# Designing a minibinder against a MoaF-like protein

The target is a MoaF-like domain-containing protein from Bacillota, possibly a single domain of a longer chain. Its site combines a patch of strands, bearing several hydrophobic side chains, with neighbouring acidic loops. All structures and binding effects here are computed, not measured, and may be mistaken.

Target sequence: MTMYEKLNGKQLEVKYETGAHYRMTYLSENELKWEALSEVAEGEATTGTEPYWAYEVAEGIYHIDWIEQDGMTAAQTVDFNKLQATAFLTWGDESERGGRGKILMHGTITVIG

Starting binder, 67 residues: DDVVRRLARLLGLEQLLRHNEEARSLLAFYLHRFRRRHGGSIDDDDLYRFARFLFRRFAAFAARAQQ

Here is the predicted structure of the unmutated complex.
Amino acid sequence: MTMYEKLNGKQLEVKYETGAHYRMTYLSENELKWEALSEVAEGEATTGTEPYWAYEVAEGIYHIDWIEQDGMTAAQTVDFNKLQATAFLTWGDESERGGRGKILMHGTITVIG
Amino acid sequence: DDVVRRLARLLGLEQLLRHNEEARSLLAFYLHRFRRRHGGSIDDDDLYRFARFLFRRFAAFAARAQQ
Repeated sequence: MTMYEKLNGKQLEVKYETGAHYRMTYLSENELKWEALSEVAEGEATTGTEPYWAYEVAEGIYHIDWIEQDGMTAAQTVDFNKLQATAFLTWGDESERGGRGKILMHGTITVIG
Repeated sequence: DDVVRRLARLLGLEQLLRHNEEARSLLAFYLHRFRRRHGGSIDDDDLYRFARFLFRRFAAFAARAQQ
């Protein structure tokens, strides 16, 4: 079952331990929308639409990747059995290993709809 | 670099950042987005507004780091 089929007609809320909170809508097999539900810094986008790639790596456990237009890359695992998510984000930063900054975030999920 | 030290001092985060990799990553993440948005020029008003946002975001880290 694809991520889109799993969440068709539904939304996924992800709340990270960092305080970041997002609503994810899987618009198709190839495109997702994210919406910030927590405060963002002044001037930051509150929503975006991204092409994505996903696999069900085990029953009810999905790996999802996307690359934002500025090169920020997200690799996420969503576990519908435990209602948990982990996200690895990376961006260009020449002062860091391999020229990449990174953050690993953990959180919980809620299916809406 | 100097912006990182100023923010750490303004927010009282020097100890947290010294000893917590997740906190350093979170700062780096938000600082990257802040710099991208402002290009190469950042005035003090922008820095103070950003510092207030960061303070709210780091409150949970400060509490957890003391456990």

The binder faces the site with helices 3 and 4. Every replacement is made in the binder, and each mutant is built from and compared with the current lead, initially the starting design.

## Arg49 to Pro and Arg64 to Val

Is binding predicted to be impaired by Arg49 to Pro with Arg64 to Val? No, it is preserved, and the lead stays. Pro49 gives up a salt bridge to target Glu42. Val64 still rests against target Glu17 but loses the hydrogen bond to its backbone. Neither polar contact appears essential.

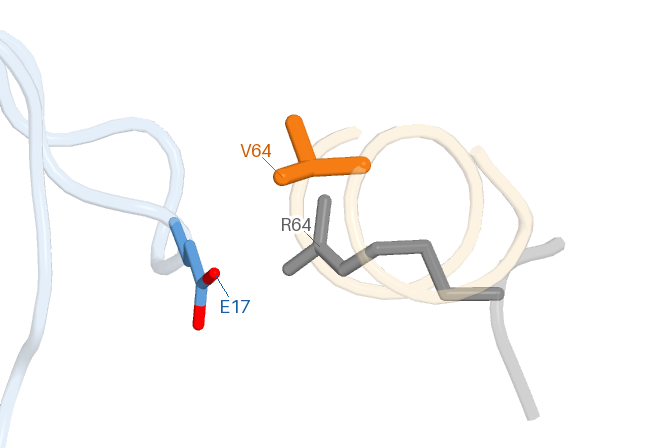
Arg64 to Val near target Glu17, with the old binder laid onto the new pose (old side chain gray, new orange, target blue). Here and below, any dashes link polar atoms that lie close in one sampled model; the description keeps to bonds found in a majority of the models.

## Arg49 to Lys

How is Arg49 to Lys expected to alter the interaction? It leaves it essentially unaltered, so Arg49 remains. Lysine is also long and positive, and it keeps the salt bridge to target Glu42.

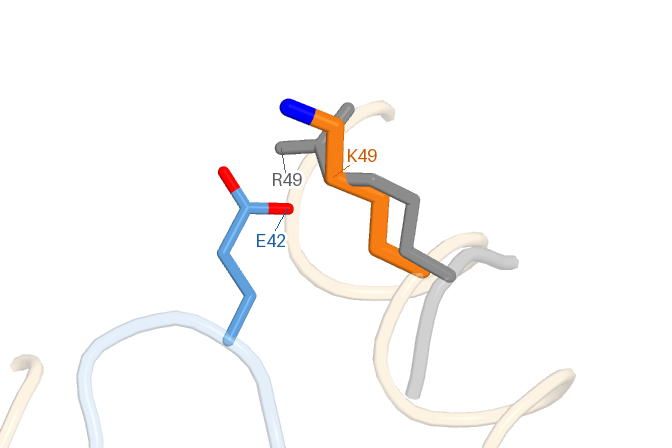
Arg49 to Lys beside target Glu42.

## Phe29 to Met

How does Phe29 to Met compare with the current lead? It is predicted to outperform it and becomes the lead. In helix 3, Phe29 lies against target Met72, Leu89, Trp91 and Ile103. Met29 keeps only Trp91, and binder Arg33 loses its salt bridge to target Glu44. These losses do not explain the gain, though a flexible side chain may fit more easily than a rigid ring.

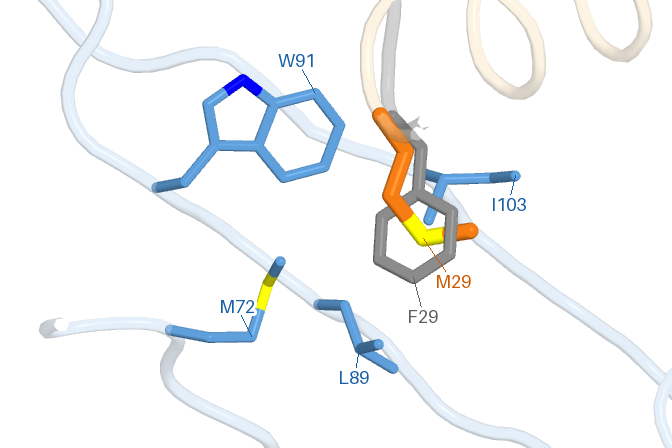
Phe29 to Met among target Met72, Leu89, Trp91 and Ile103.

## Glu22 to Leu

Is the Glu22 to Leu mutant modelled as a tighter or a looser binder? Tighter, and Leu22 is carried forward. Glu22 only grazes target Ile103 and Leu104, whereas leucine settles against target Glu17, Thr18 and Ile103. Nonpolar packing and the removal of a negative charge near Glu17 probably outweigh the hydrogen bond that binder Arg57 loses to the backbone of target Glu39.

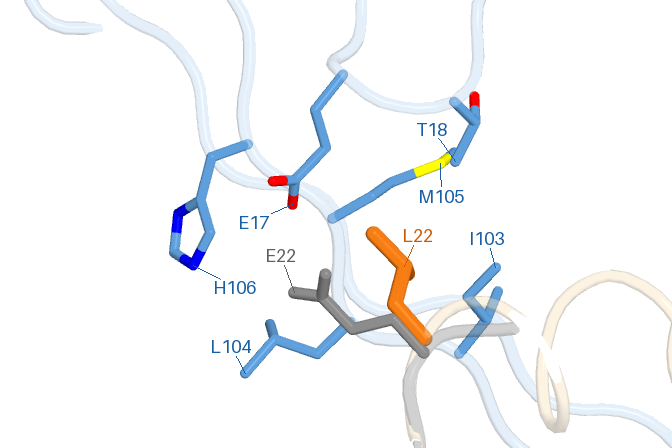
Glu22 to Leu near target Glu17, Thr18, Ile103 and Leu104.

## Met29 to Gly and Arg49 to Leu

Do Met29 to Gly and Arg49 to Leu impair predicted binding? Yes, severely, and both are discarded. No reliable bound arrangement emerges. Glycine removes the side chain that meets target Trp91 and can destabilize a helix, while leucine cannot form a salt bridge with target Glu42. The earlier tolerance of Pro49 makes Gly29 the likelier cause, but it is not tested alone.

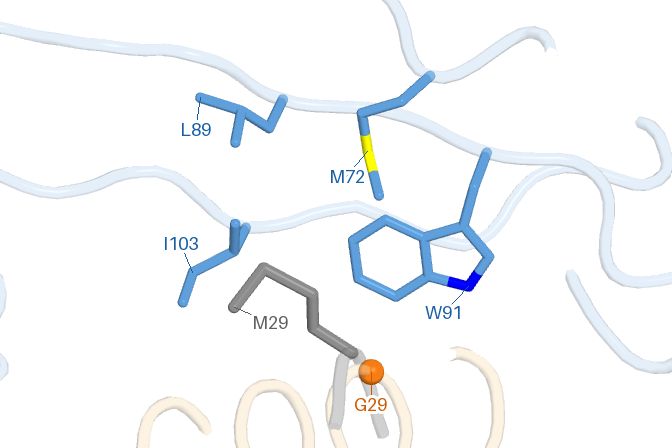
Met29 to Gly, laid onto the earlier design's pose, near target Met72, Leu89, Trp91 and Ile103.

## Arg36 to Glu and Arg37 to Glu

What do Arg36 to Glu and Arg37 to Glu do to the computed interaction? They greatly diminish it, and the lead stands. Arg36 hydrogen-bonds to the backbone of target Asp70. Arg37 bonds to the backbone of target Glu42 and forms a salt bridge with target Glu44. The mutant has no dependable placement, plausibly because these acidic loops repel glutamates. The separate effects are unknown.

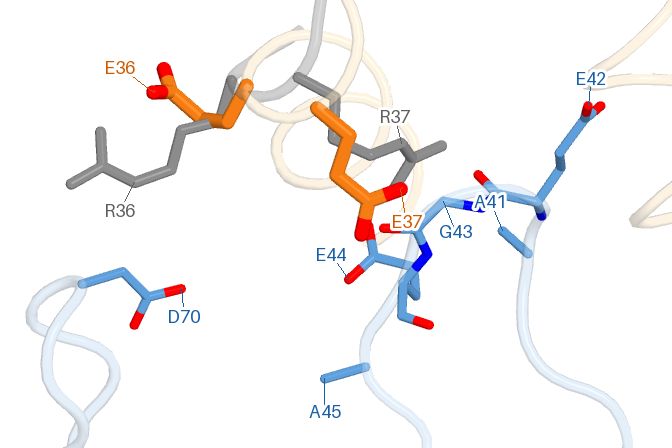
Arg36 to Glu and Arg37 to Glu, laid onto the earlier design's pose, near target Glu42, Glu44 and Asp70.

## Phe53 to Tyr

How does Phe53 to Tyr fare against the current lead? It is expected to match it, so Phe53 stays. Both rings, extending from helix 4, cover target Glu39, Val40 and Ala41. Tyrosine adds a hydrogen bond to the Glu39 backbone, which may merely replace bonds to water.

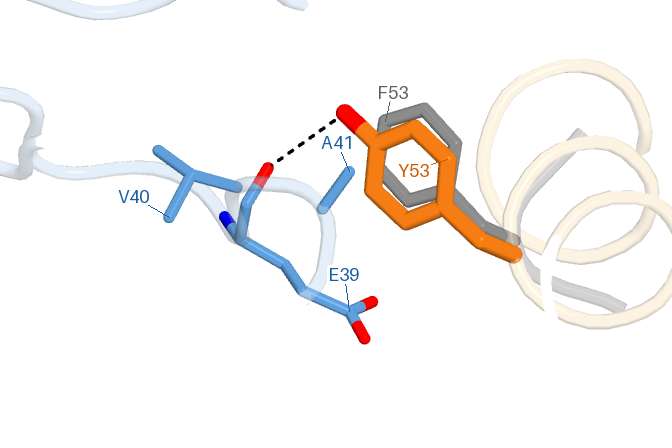
Phe53 to Tyr against target Glu39, Val40 and Ala41.

## Asp44 to Glu and Ala65 to Gln

Do Asp44 to Glu and Ala65 to Gln make a tighter or a looser binder? Tighter, by prediction, and both are kept. Binder position 44 has no lasting target contact either way, while Gln65 newly brushes target Glu17. Binder Arg64 gains packing with Glu17 and a hydrogen bond to the backbone of target Tyr16. Helix 4 may sit better, but neither replacement can be credited alone.

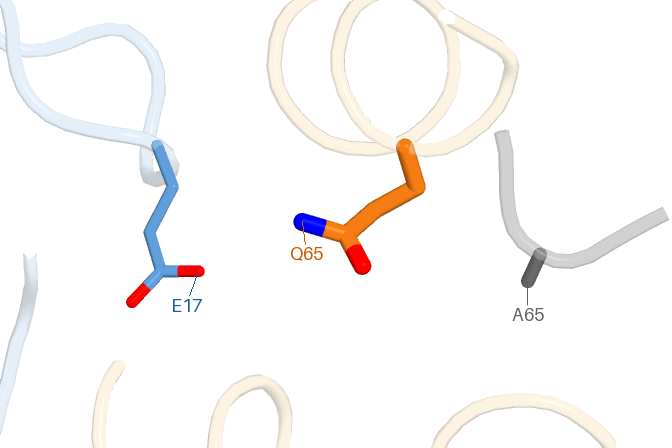
Ala65 to Gln near target Glu17, with the old binder laid onto the new pose.

## Leu22 to Arg

Is modelled binding impaired by Leu22 to Arg? Yes, greatly, so Leu22 remains. Arginine gains a salt bridge to target Glu17 and a hydrogen bond to the backbone of target Leu104. However, it loses contact with target Thr18, and binder Arg64 loses its bond to target Tyr16. Since leucine beats both glutamate and arginine, this spot seems to prefer nonpolar packing to either charge.

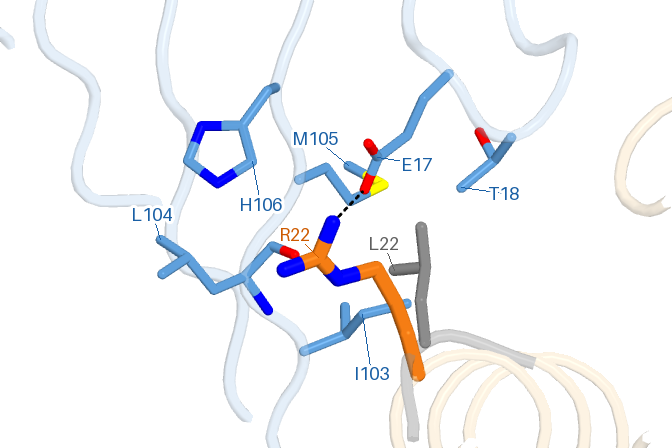
Leu22 to Arg near target Glu17, Thr18, Ile103 and Leu104.

## Arg33 to Lys and Arg36 to Gln

How do Arg33 to Lys and Arg36 to Gln change the predicted interaction? They leave it much the same and are not adopted. Lys33 lies against target Glu44 as arginine does. Gln36 trades a salt bridge with target Asp70 for a backbone hydrogen bond, and binder Arg64 loses its bond to target Tyr16. Position 36 apparently need not be positive.

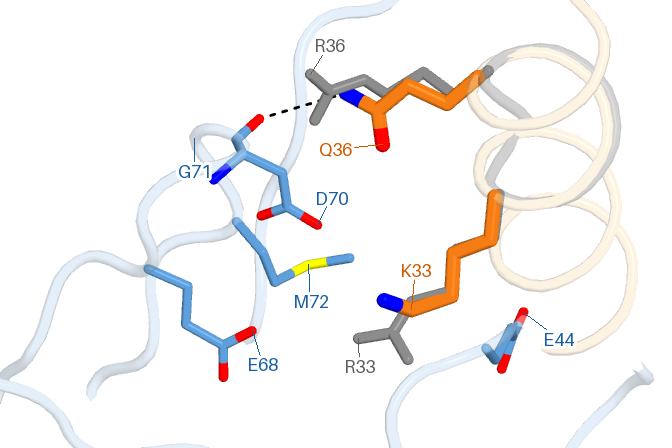
Arg33 to Lys and Arg36 to Gln near target Glu44 and Asp70.

## Ala28 to Asn

How does Ala28 to Asn measure up to the current lead? It is predicted to match it, and Ala28 stays. Alanine only skims target Trp91, and asparagine adds an equally faint touch on target Glu96, suggesting a peripheral position.

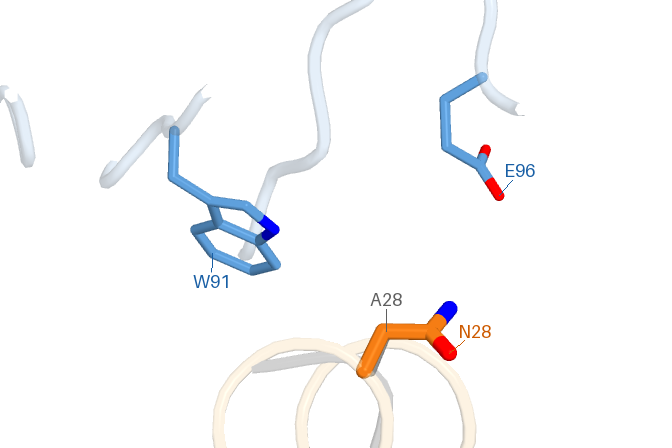
Ala28 to Asn near target Trp91 and Glu96.

## Phe55 to Ala

Should the Phe55 to Ala mutant bind more tightly or more loosely? More tightly, as computed, and it becomes the lead. Neither side chain, in helix 4, holds a contact with the target, and binder Arg36 loses its salt bridge to target Asp70. The contacts do not explain the gain, which may arise within the binder's own fold.

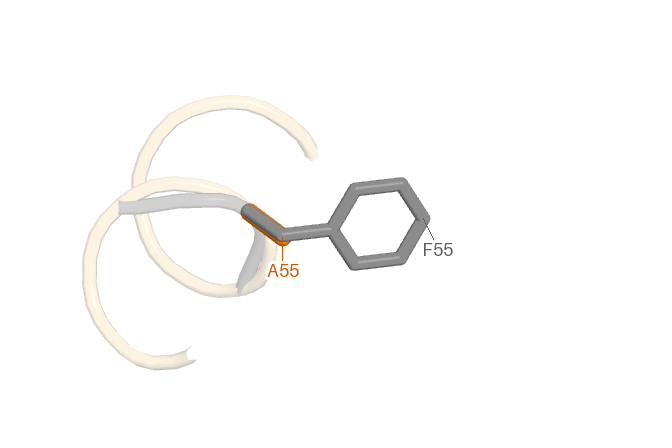
Phe55 to Ala, with no target residue close enough to be drawn.

## Phe53 to His and Arg57 to Gln

Is binding expected to suffer from Phe53 to His with Arg57 to Gln? Yes, heavily, and both are dropped. His53 still covers target Glu39, Val40 and Ala41, but with a smaller, more polar ring. Arg57 lightly touches target Thr18, Gly19, Ser38 and Glu39, while neutral Gln57 reaches only Glu39. Binder Arg64 also loses its bond to target Tyr16. Either replacement, or both, could be responsible.

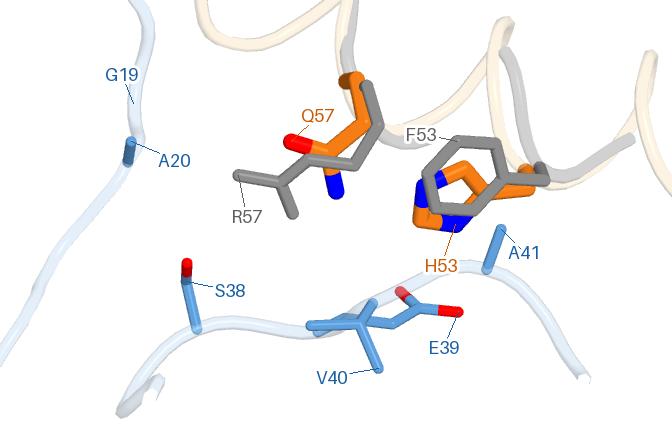
Phe53 to His and Arg57 to Gln near target Gly19, Ser38, Glu39, Val40 and Ala41.

## Met29 to Ile

What effect does Met29 to Ile have on the modelled interaction? Little or none, so Met29 remains. Isoleucine keeps target Trp91 and adds target Met72, while binder Arg36 and Arg57 gain salt bridges to target Asp70 and Glu39, respectively. The extra contacts bring no advantage, and either medium-sized hydrophobic residue seems to suffice.

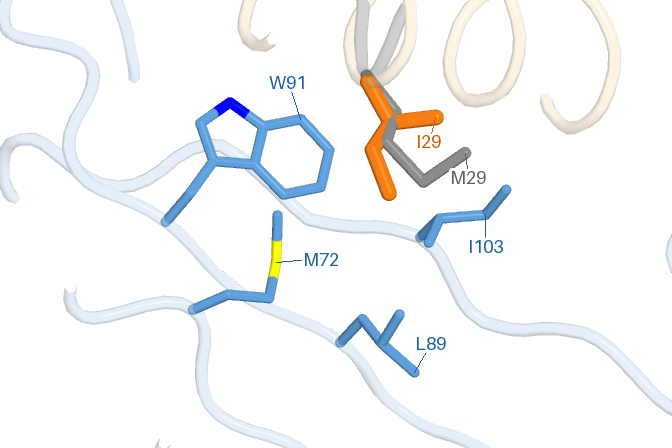
Met29 to Ile among target Met72, Leu89, Trp91 and Ile103.

## Tyr30 to Glu

Where does Tyr30 to Glu stand relative to the current lead? It is predicted to outperform it and takes over. Tyr30 has no persistent target contact, and Glu30 only brushes target Ala41. Binder Arg57 now lies against target Thr18 and hydrogen-bonds to its side chain and backbone, while binder Leu26 loses contact with target Thr18 and Ile103. The benefit may come indirectly from this rearrangement.

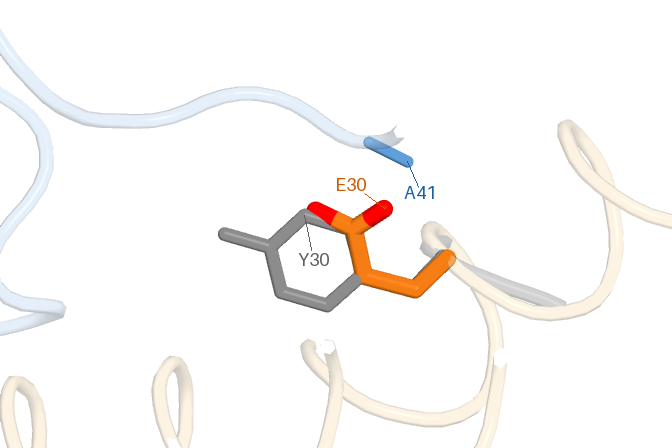
Tyr30 to Glu near target Ala41.

## Asp1 to Ser

Is the Asp1 to Ser mutant predicted to be a tighter or a looser binder? Neither, and Asp1 stays. Neither residue engages the target from this terminal loop, so the lost charge probably matters little.

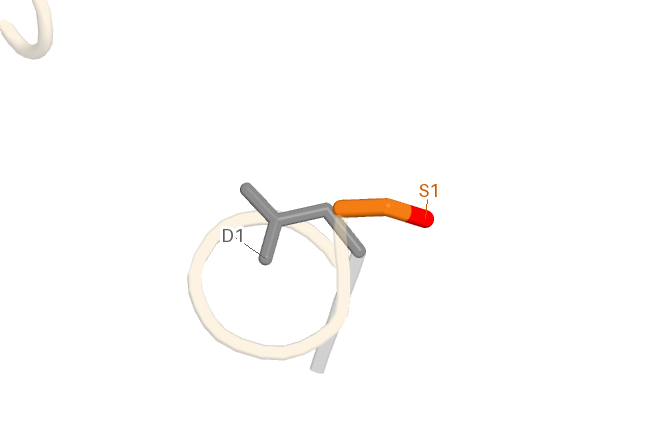
Asp1 to Ser, with no target residue near enough to be drawn.

## Arg64 to Lys

Does Arg64 to Lys impair computed binding? No, it is preserved, and the lead is unchanged. Lysine keeps the packing with target Glu17 and Gly19 but loses the hydrogen bond to the backbone of target Tyr16. As Val64 also suggests, packing may be enough here.

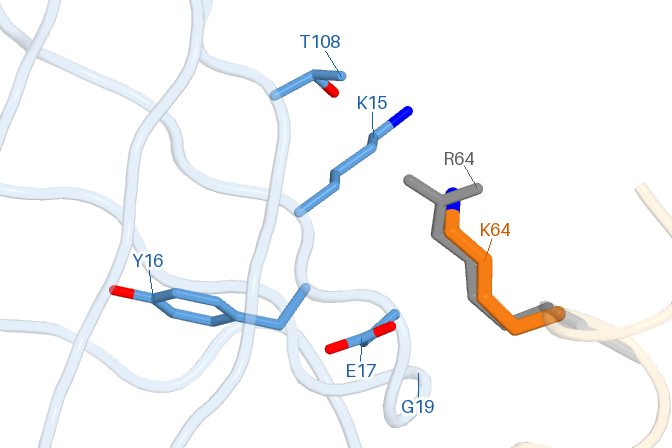
Arg64 to Lys near target Tyr16, Glu17 and Gly19.

## The final design

The best design carries Glu22 to Leu, Phe29 to Met, Tyr30 to Glu, Asp44 to Glu, Phe55 to Ala and Ala65 to Gln. It is predicted to bind far better than the start, with a confidently modelled interface.

Final sequence: DDVVRRLARLLGLEQLLRHNELARSLLAMELHRFRRRHGGSIDEDDLYRFARFLARRFAAFAARQQQ

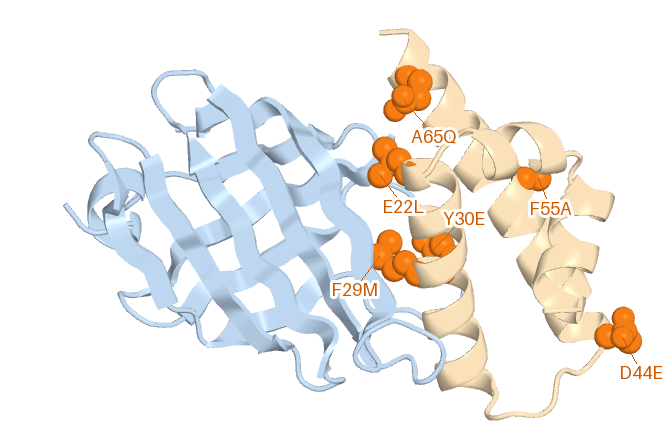
The final complex, with the target pale blue, the binder pale orange and side chains that differ from the start as orange spheres.

## What this target wants

On helix 3, the predictions favor leucine at binder position 22, against target Glu17, Thr18 and Ile103, and methionine or isoleucine at 29, against target Trp91. Binder Arg37 pairs with target Glu44, while glutamine can serve at 36, at least alongside Lys33. Binder Glu21, Ser25 and His32 also meet the strands, but their alternatives are untested.

On helix 4, the predictions favor phenylalanine or tyrosine at 53, over target Glu39 to Ala41, with Arg57 reaching target Thr18. Binder Arg56 pairs with target Glu39 but is never varied, and positions 49 and 64 are tolerant. Glu30, Ala55 and the Glu44 and Gln65 pair in the binder appear to help largely indirectly.

The predictions argue against a charge at 22, glutamates at both 36 and 37, Gly29 with Leu49, and His53 with Gln57. An added hydrogen bond or salt bridge does not by itself promise a better design.